Scientist: The surface this nanobody covers lies on the ribonuclease P protein component from Eubacteriales, across helices and a neighbouring strand.
The target sequence is: MKFRAIRENHLYQKAYAKGKRAVMPSVAVYLLPDYAAKRLAKAHPAKQTVNRIGLTVSKKLGGAVVRSRTRRILREGLRTLMKERPMKTGFLIVIAARAAALPKKSTEIRRELEVAFEKLGMFK
The starting binder is: QVQLQESGGGLVAAGGSLRLSCAASGNTSSIDDMGWYRQAPGKERELVASITKGGKPDYADSVKGRFTISRDNAKNTVYLAMASLKPEDTAVYYCAAMVYFGPSGGFNYDIEIEYWGQGTQVTVSS

The two are predicted to dock like this:
Amino acid sequence: MKFRAIRENHLYQKAYAKGKRAVMPSVAVYLLPDYAAKRLAKAHPAKQTVNRIGLTVSKKLGGAVVRSRTRRILREGLRTLMKERPMKTGFLIVIAARAAALPKKSTEIRRELEVAFEKLGMFK
Amino acid sequence: QVQLQESGGGLVAAGGSLRLSCAASGNTSSIDDMGWYRQAPGKERELVASITKGGKPDYADSVKGRFTISRDNAKNTVYLAMASLKPEDTAVYYCAAMVYFGPSGGFNYDIEIEYWGQGTQVTVSS
């Protein structure tokens, strides 16, 4: 499955405010249908609908190196999960790191994401 | 909104030095942090060095003492001076710019929007 980055601040805020939420020990996941993606799919039916992913790590959790590593393990955990278990497309997905994520490996993050997405009904 | 262009890569012998440059264009006033990432074949992209708008650097442990990041805000350019290069420093080096949005609208997390350059190859021969 392909995904793209969320590149707009207001989409993060919208997913947080209006989306479904699942909170795990190391991550919080927010899920909202991406109606812009659905409009594009109607206009260009040959193009594959994708998910847009926002990964956020608060500045309170550490410096740039720590936050970059944390984003990497979130991304890798998500990537490997999506490769193994097909997921619905056409959603905005925001994944926020919690302090417990900092010492974790991507495999531990993947297991938490799997539970979160199961609760959110995101698997096919 | 932000475009980044790297230069200065190339082939260098172990123990040698290189200086990478990255110029930002577009909506450059919104840029908060700039930095360098690298990706070796078969490995994940990793942060090498970052520098804030105020000039505070942060380095990966693997490059501390050998690499120096600096920034010219007037030119919207970030530099990476690489010294004492090792074969394990061989990678594609990517310039990155970060735009931050603080908590707002009830959302209590900082938001980071990342922009990337095309990458420049650095090869360190043994």
What does that surface offer?

Colleague: One helix presents the target's N9, Y12, Q13 and Y16 to the binder's CDR3. Another, rich in arginine, faces acidic binder residues. Numbering runs sequentially along each chain, without an antibody scheme. All structures and binding outcomes here are computed estimates, and none has been measured.

Scientist: The binder's F107, in CDR3, rests on the target's Y16. If F107→W were built, would it beat the starting design?

Colleague: Probably not; it is predicted to fall short. No reliable pose emerges, so it is only a guess that the larger ring fits awkwardly.

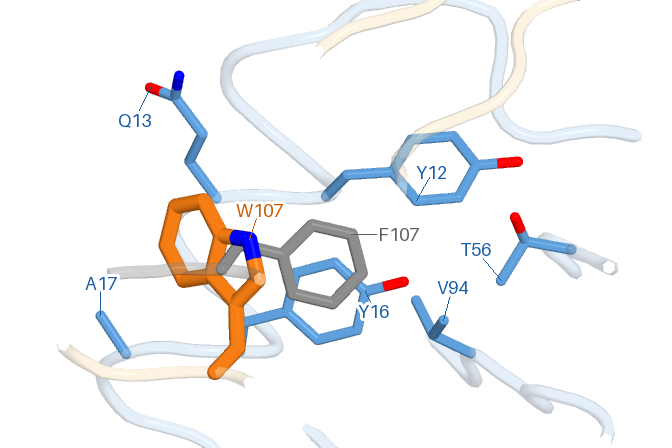
F107→W near the target's Y12, Q13 and Y16, with the old side chain gray, the new one orange and target residues blue. Dashes in these pictures mark polar contacts in a single prediction; some don't hold up in repeat predictions, and the text doesn't count them.

Scientist: Also in CDR3, I111 packs against the target's N9 and Y12. Does predicted binding go down after I111→V?

Colleague: No, it goes up, and this becomes the working design. Valine keeps Y12, while the binder's Y109 gains the target's Y16, A28 and Y30. Some other contacts disappear, but the smaller side chain may let the loop settle better.

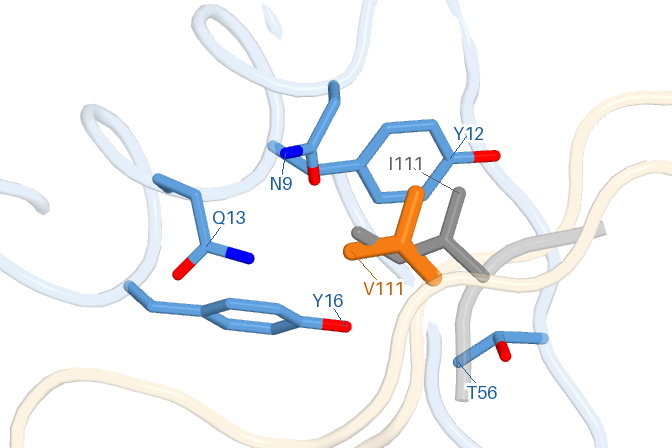
I111→V beside the target's N9, Y12 and Y16.

Scientist: The binder's D110 hydrogen-bonds to the target's S58 and K59 backbone, and through its own backbone to Y16 and T56. Would D110→R help or hurt?

Colleague: Hurt badly, by prediction, leaving no dependable pose. A long, positive side chain probably suits this polar spot beside a lysine poorly.

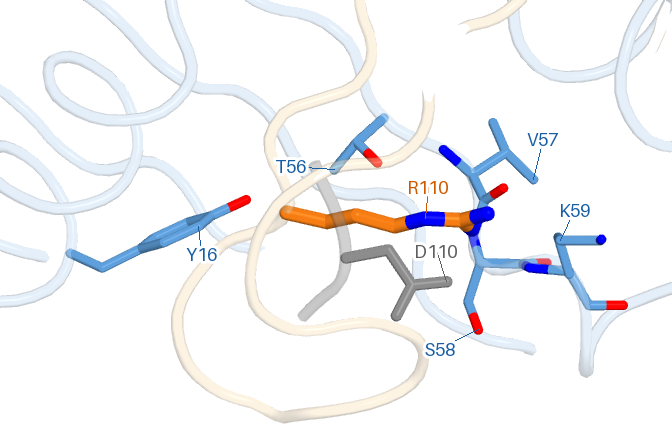
D110→R, laid onto the earlier design's pose, near the target's T56, S58 and K59.

Scientist: F101 in CDR3 lies against the target's N9. Would a candidate with F101→L outdo the working design?

Colleague: It is predicted to fall far short, with no trustworthy pose. Leucine stays hydrophobic but lacks a flat ring, which may matter against the asparagine's amide.

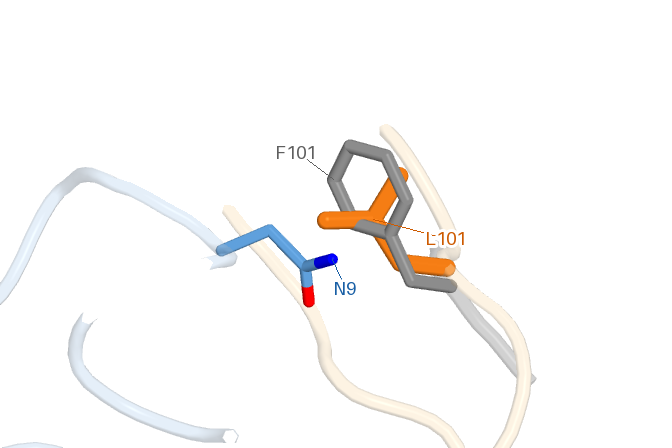
F101→L beside the target's N9.

Scientist: At that same contact with N9, does F101→V lower binding?

Colleague: Yes, predicted binding drops sharply, and the pose is again uncertain. Valine is shorter still and likewise has no ring.

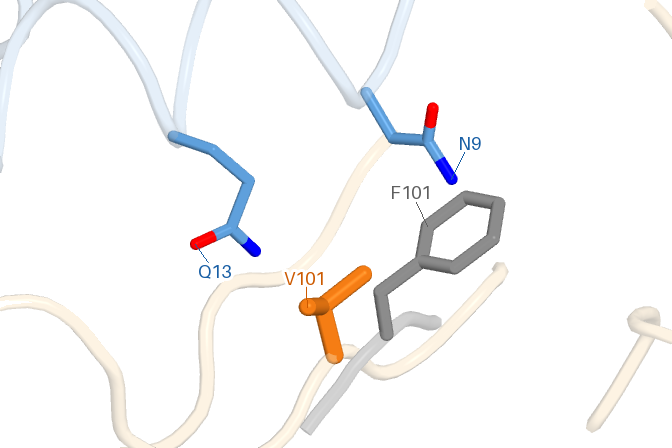
F101→V near the target's N9 and Q13.

Scientist: With F101 on the target's N9 and F107 on its Y16, would F101→Y plus F107→Y help or hurt?

Colleague: Help, according to the predictions, and both carry forward. Y101 keeps N9, and Y107 covers Y16 and also A17. Tyrosine retains the ring and adds a polar tip, which may suit partly exposed positions. Neither substitution can take the credit alone.

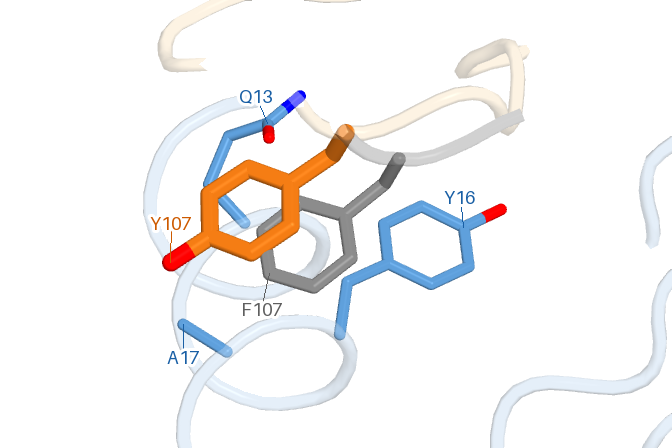
F107→Y beside the target's Q13, Y16 and A17.

Scientist: S50 in CDR2 only grazes the target's A64. Would S50→N beat the working design?

Colleague: Probably not; they are predicted to be about even, so serine stays. Asparagine packs against A64, but that small contact apparently adds little.

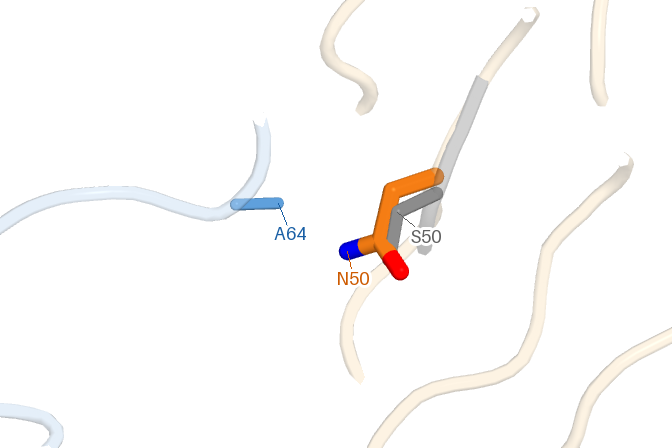
S50→N beside the target's A64.

Scientist: The binder's V111 now touches the target's N9 and Y12. Does binding fall with the reversal V111→I?

Colleague: Yes, it is expected to fall. Isoleucine reaches Q13 and Y16 as well, yet touching more need not mean fitting better. Its bulk may crowd the loop against the helix.

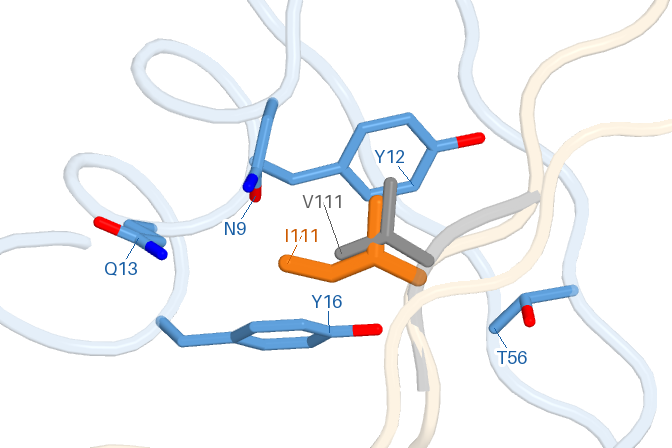
V111→I among the target's N9, Y12, Q13 and Y16.

Scientist: In CDR3, Y101 meets the target's N9, and I113 its R7 and E8. Would Y101→R with I113→Y help or hurt?

Colleague: Hurt greatly, in the model, with no credible pose. Losing the ring at 101 fits the earlier pattern, but the bulkier residue at 113 could contribute too.

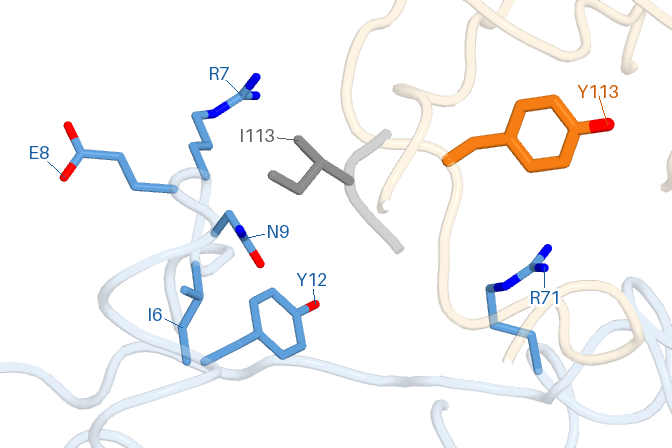
I113→Y, laid onto the earlier design's pose, near the target's R7, E8 and Y12.

Scientist: Y101 rests on the target's N9, and V111 on N9 and Y12. Would Y101→F with V111→I come out ahead?

Colleague: Probably not; the prediction puts it behind. Phenylalanine keeps N9, and isoleucine adds Y16. Since V111→I is unfavorable alone, this says little about tyrosine's hydroxyl.

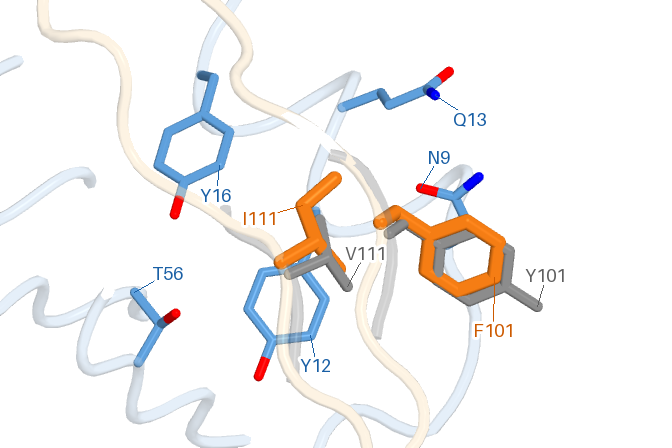
V111→I and Y101→F near the target's N9, Y12 and Y16.

Scientist: D58 in CDR2 hydrogen-bonds to the backbone of the target's A64 and V65. Y100 in CDR3 packs on its K59 and hydrogen-bonds to R67. Does D58→K with Y100→T weaken binding?

Colleague: Yes, the predicted loss is large, and no pose is convincing. Lysine cannot accept hydrogen bonds from backbone amides, and threonine lacks tyrosine's reach. Either could be responsible.

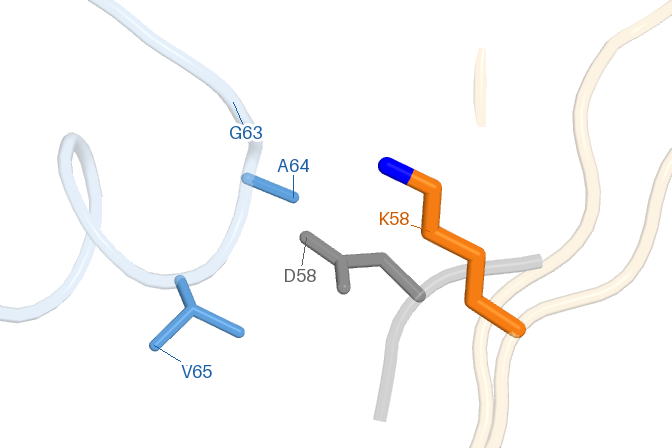
D58→K near the target's G63, A64 and V65.

Scientist: The binder's Y107 covers the target's Y16 and A17. Would Y107→L help or hurt?

Colleague: It is expected to hurt. Leucine keeps Y16 but loses A17, and new polar contacts elsewhere apparently don't compensate. Tyrosine's shape may fit this patch better.

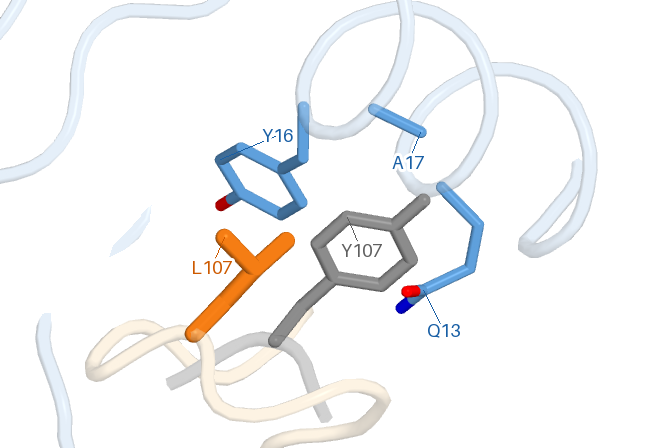
Y107→L beside the target's Y16 and A17.

Scientist: Besides Y107 on that patch, CDR3 has E114, which forms salt bridges with the target's R71 and R75 and a backbone hydrogen bond to R7. Would Y107→W with E114→I surpass the working design?

Colleague: Probably not; they are modelled as about level, so neither is kept. Tryptophan retains Y16, while isoleucine gives up the salt bridges and hardly reaches R71. The contacts don't explain why this costs so little.

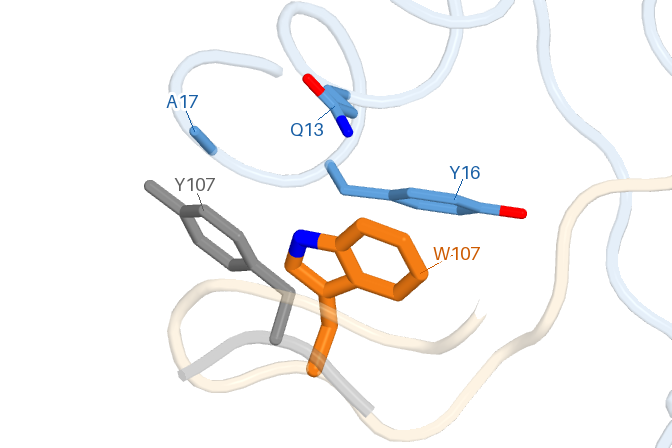
Y107→W near the target's Q13, Y16 and A17.

Scientist: The binder's E112 forms a salt bridge with the target's R71 and contacts Y12, T56 and V57. Does binding drop after E112→R?

Colleague: No, it is predicted to stay about level, and glutamate remains. Arginine keeps the backbone hydrogen bond to Y12 and packs on R71 despite their like charges. The binder's E114 loses its salt bridges, while its D33 gains one with the target's K59. Perhaps these exposed charge pairs matter less than they appear to.

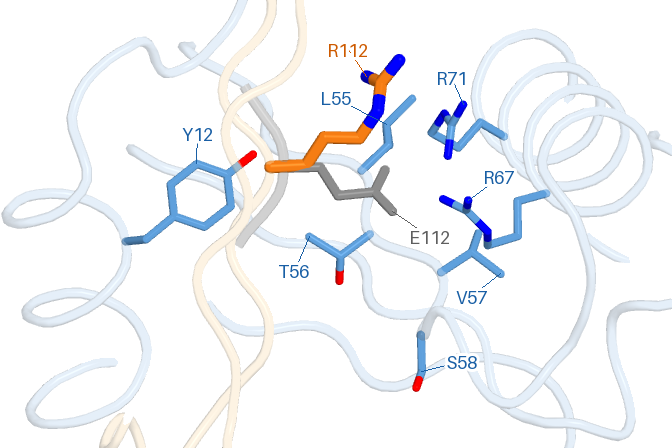
E112→R near the target's Y12, T56, V57 and R71.

Scientist: The binder's D58 packs on the target's V65 and bonds to the backbone there and at A64. Would D58→E help or hurt?

Colleague: Help, by prediction, and it joins the working design. Glutamate keeps those hydrogen bonds and packs along G63, A64 and V65. Its extra length probably places the acid more comfortably at the start of the helix, where backbone amides welcome negative charge.

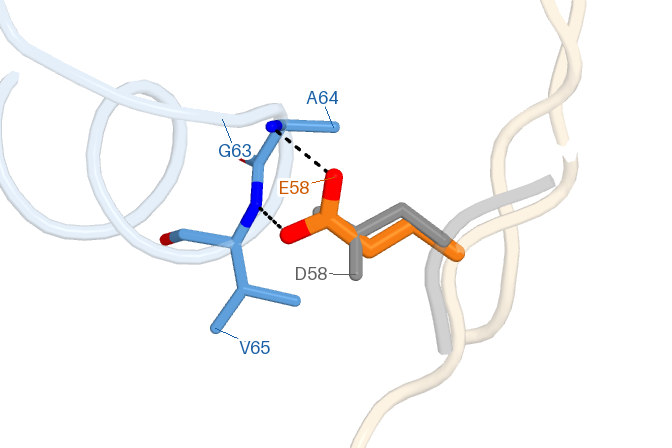
D58→E beside the target's G63, A64 and V65.

Scientist: Y101 sits on the target's N9, and V111 on its Y12. Would Y101→L with V111→I be an improvement?

Colleague: It is predicted to be far worse. Leucine still touches N9 and isoleucine adds Y16, but each residue has already fared poorly at its position. The missing ring and added bulk may both count.

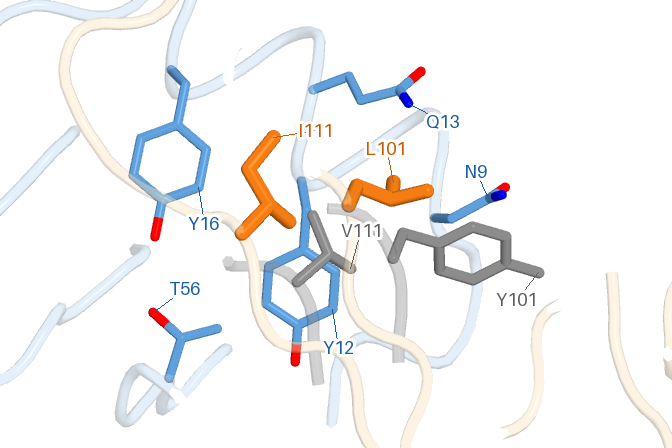
V111→I and Y101→L near the target's N9, Y12 and Y16.

Scientist: S50 just brushes the target's A64, and V111 packs on its Y12. Does S50→N with V111→A reduce binding?

Colleague: No, predicted binding rises, and both enter the working design. Asparagine packs on A64, and alanine keeps Y12. S50→N made little difference earlier, which points toward the smaller residue at 111, though alanine is not tested alone.

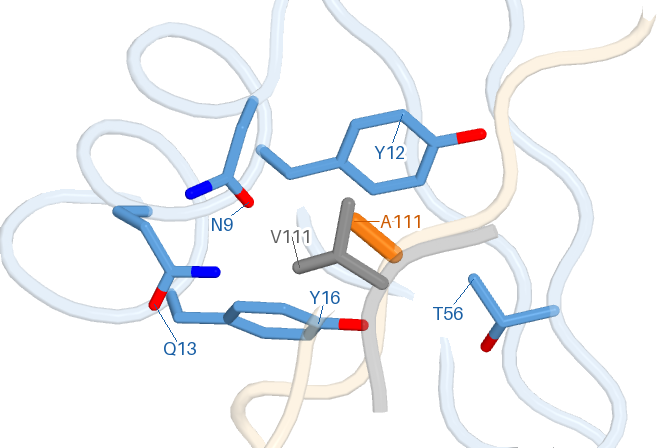
V111→A near the target's N9, Y12 and Y16.

Scientist: Y101 still lies against the target's N9. Would Y101→T help or hurt?

Colleague: Hurt heavily, the prediction says, so tyrosine stays. Threonine touches N9 and even hydrogen-bonds to it, but the binder's Y109 loses its backbone bond to the target's Q13. A hydrogen bond seems no replacement for the ring.

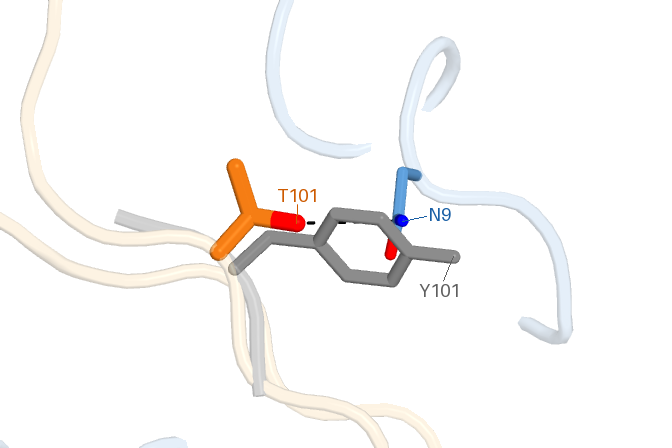
Y101→T beside the target's N9.

Scientist: Which design is best overall?

Colleague: The one carrying S50→N, D58→E, F101→Y, F107→Y and I111→A. It is predicted to bind far better than the start, with a confidently modelled interface.
Its sequence is: QVQLQESGGGLVAAGGSLRLSCAASGNTSSIDDMGWYRQAPGKERELVANITKGGKPEYADSVKGRFTISRDNAKNTVYLAMASLKPEDTAVYYCAAMVYYGPSGGYNYDAEIEYWGQGTQVTVSS

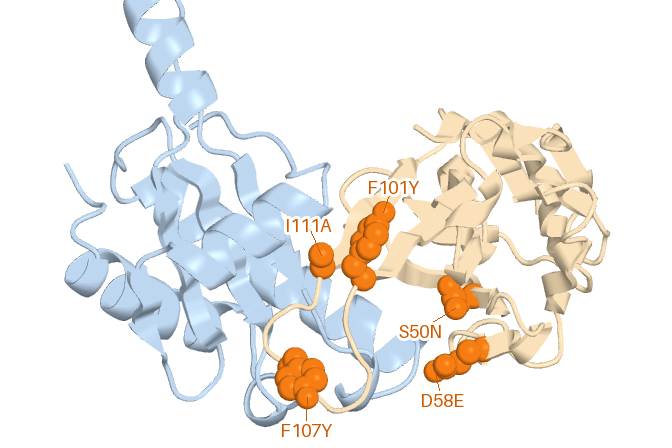
The final complex, with the target pale blue, the binder pale orange and side chains that differ from the start as orange spheres.

Scientist: So what does this target want from a binder?

Colleague: The predictions favor an aromatic ring at binder position 101 against the target's N9, a small side chain at 111 against Y12, and glutamate at 58 by the backbone of A64 and V65. They favor keeping D110 beside the target's S58. Tyrosine is preferred to leucine at 107, although it makes no clear contact in the final model.

The binder's Y100 and Y109 also line the interface, but their individual worth is untested. Its E112 and E114 pair with target arginines, yet candidates replacing them come out about even. The things to avoid are a nonaromatic residue at 101, isoleucine's bulk at 111, arginine at 110 and, less certainly, lysine at 58.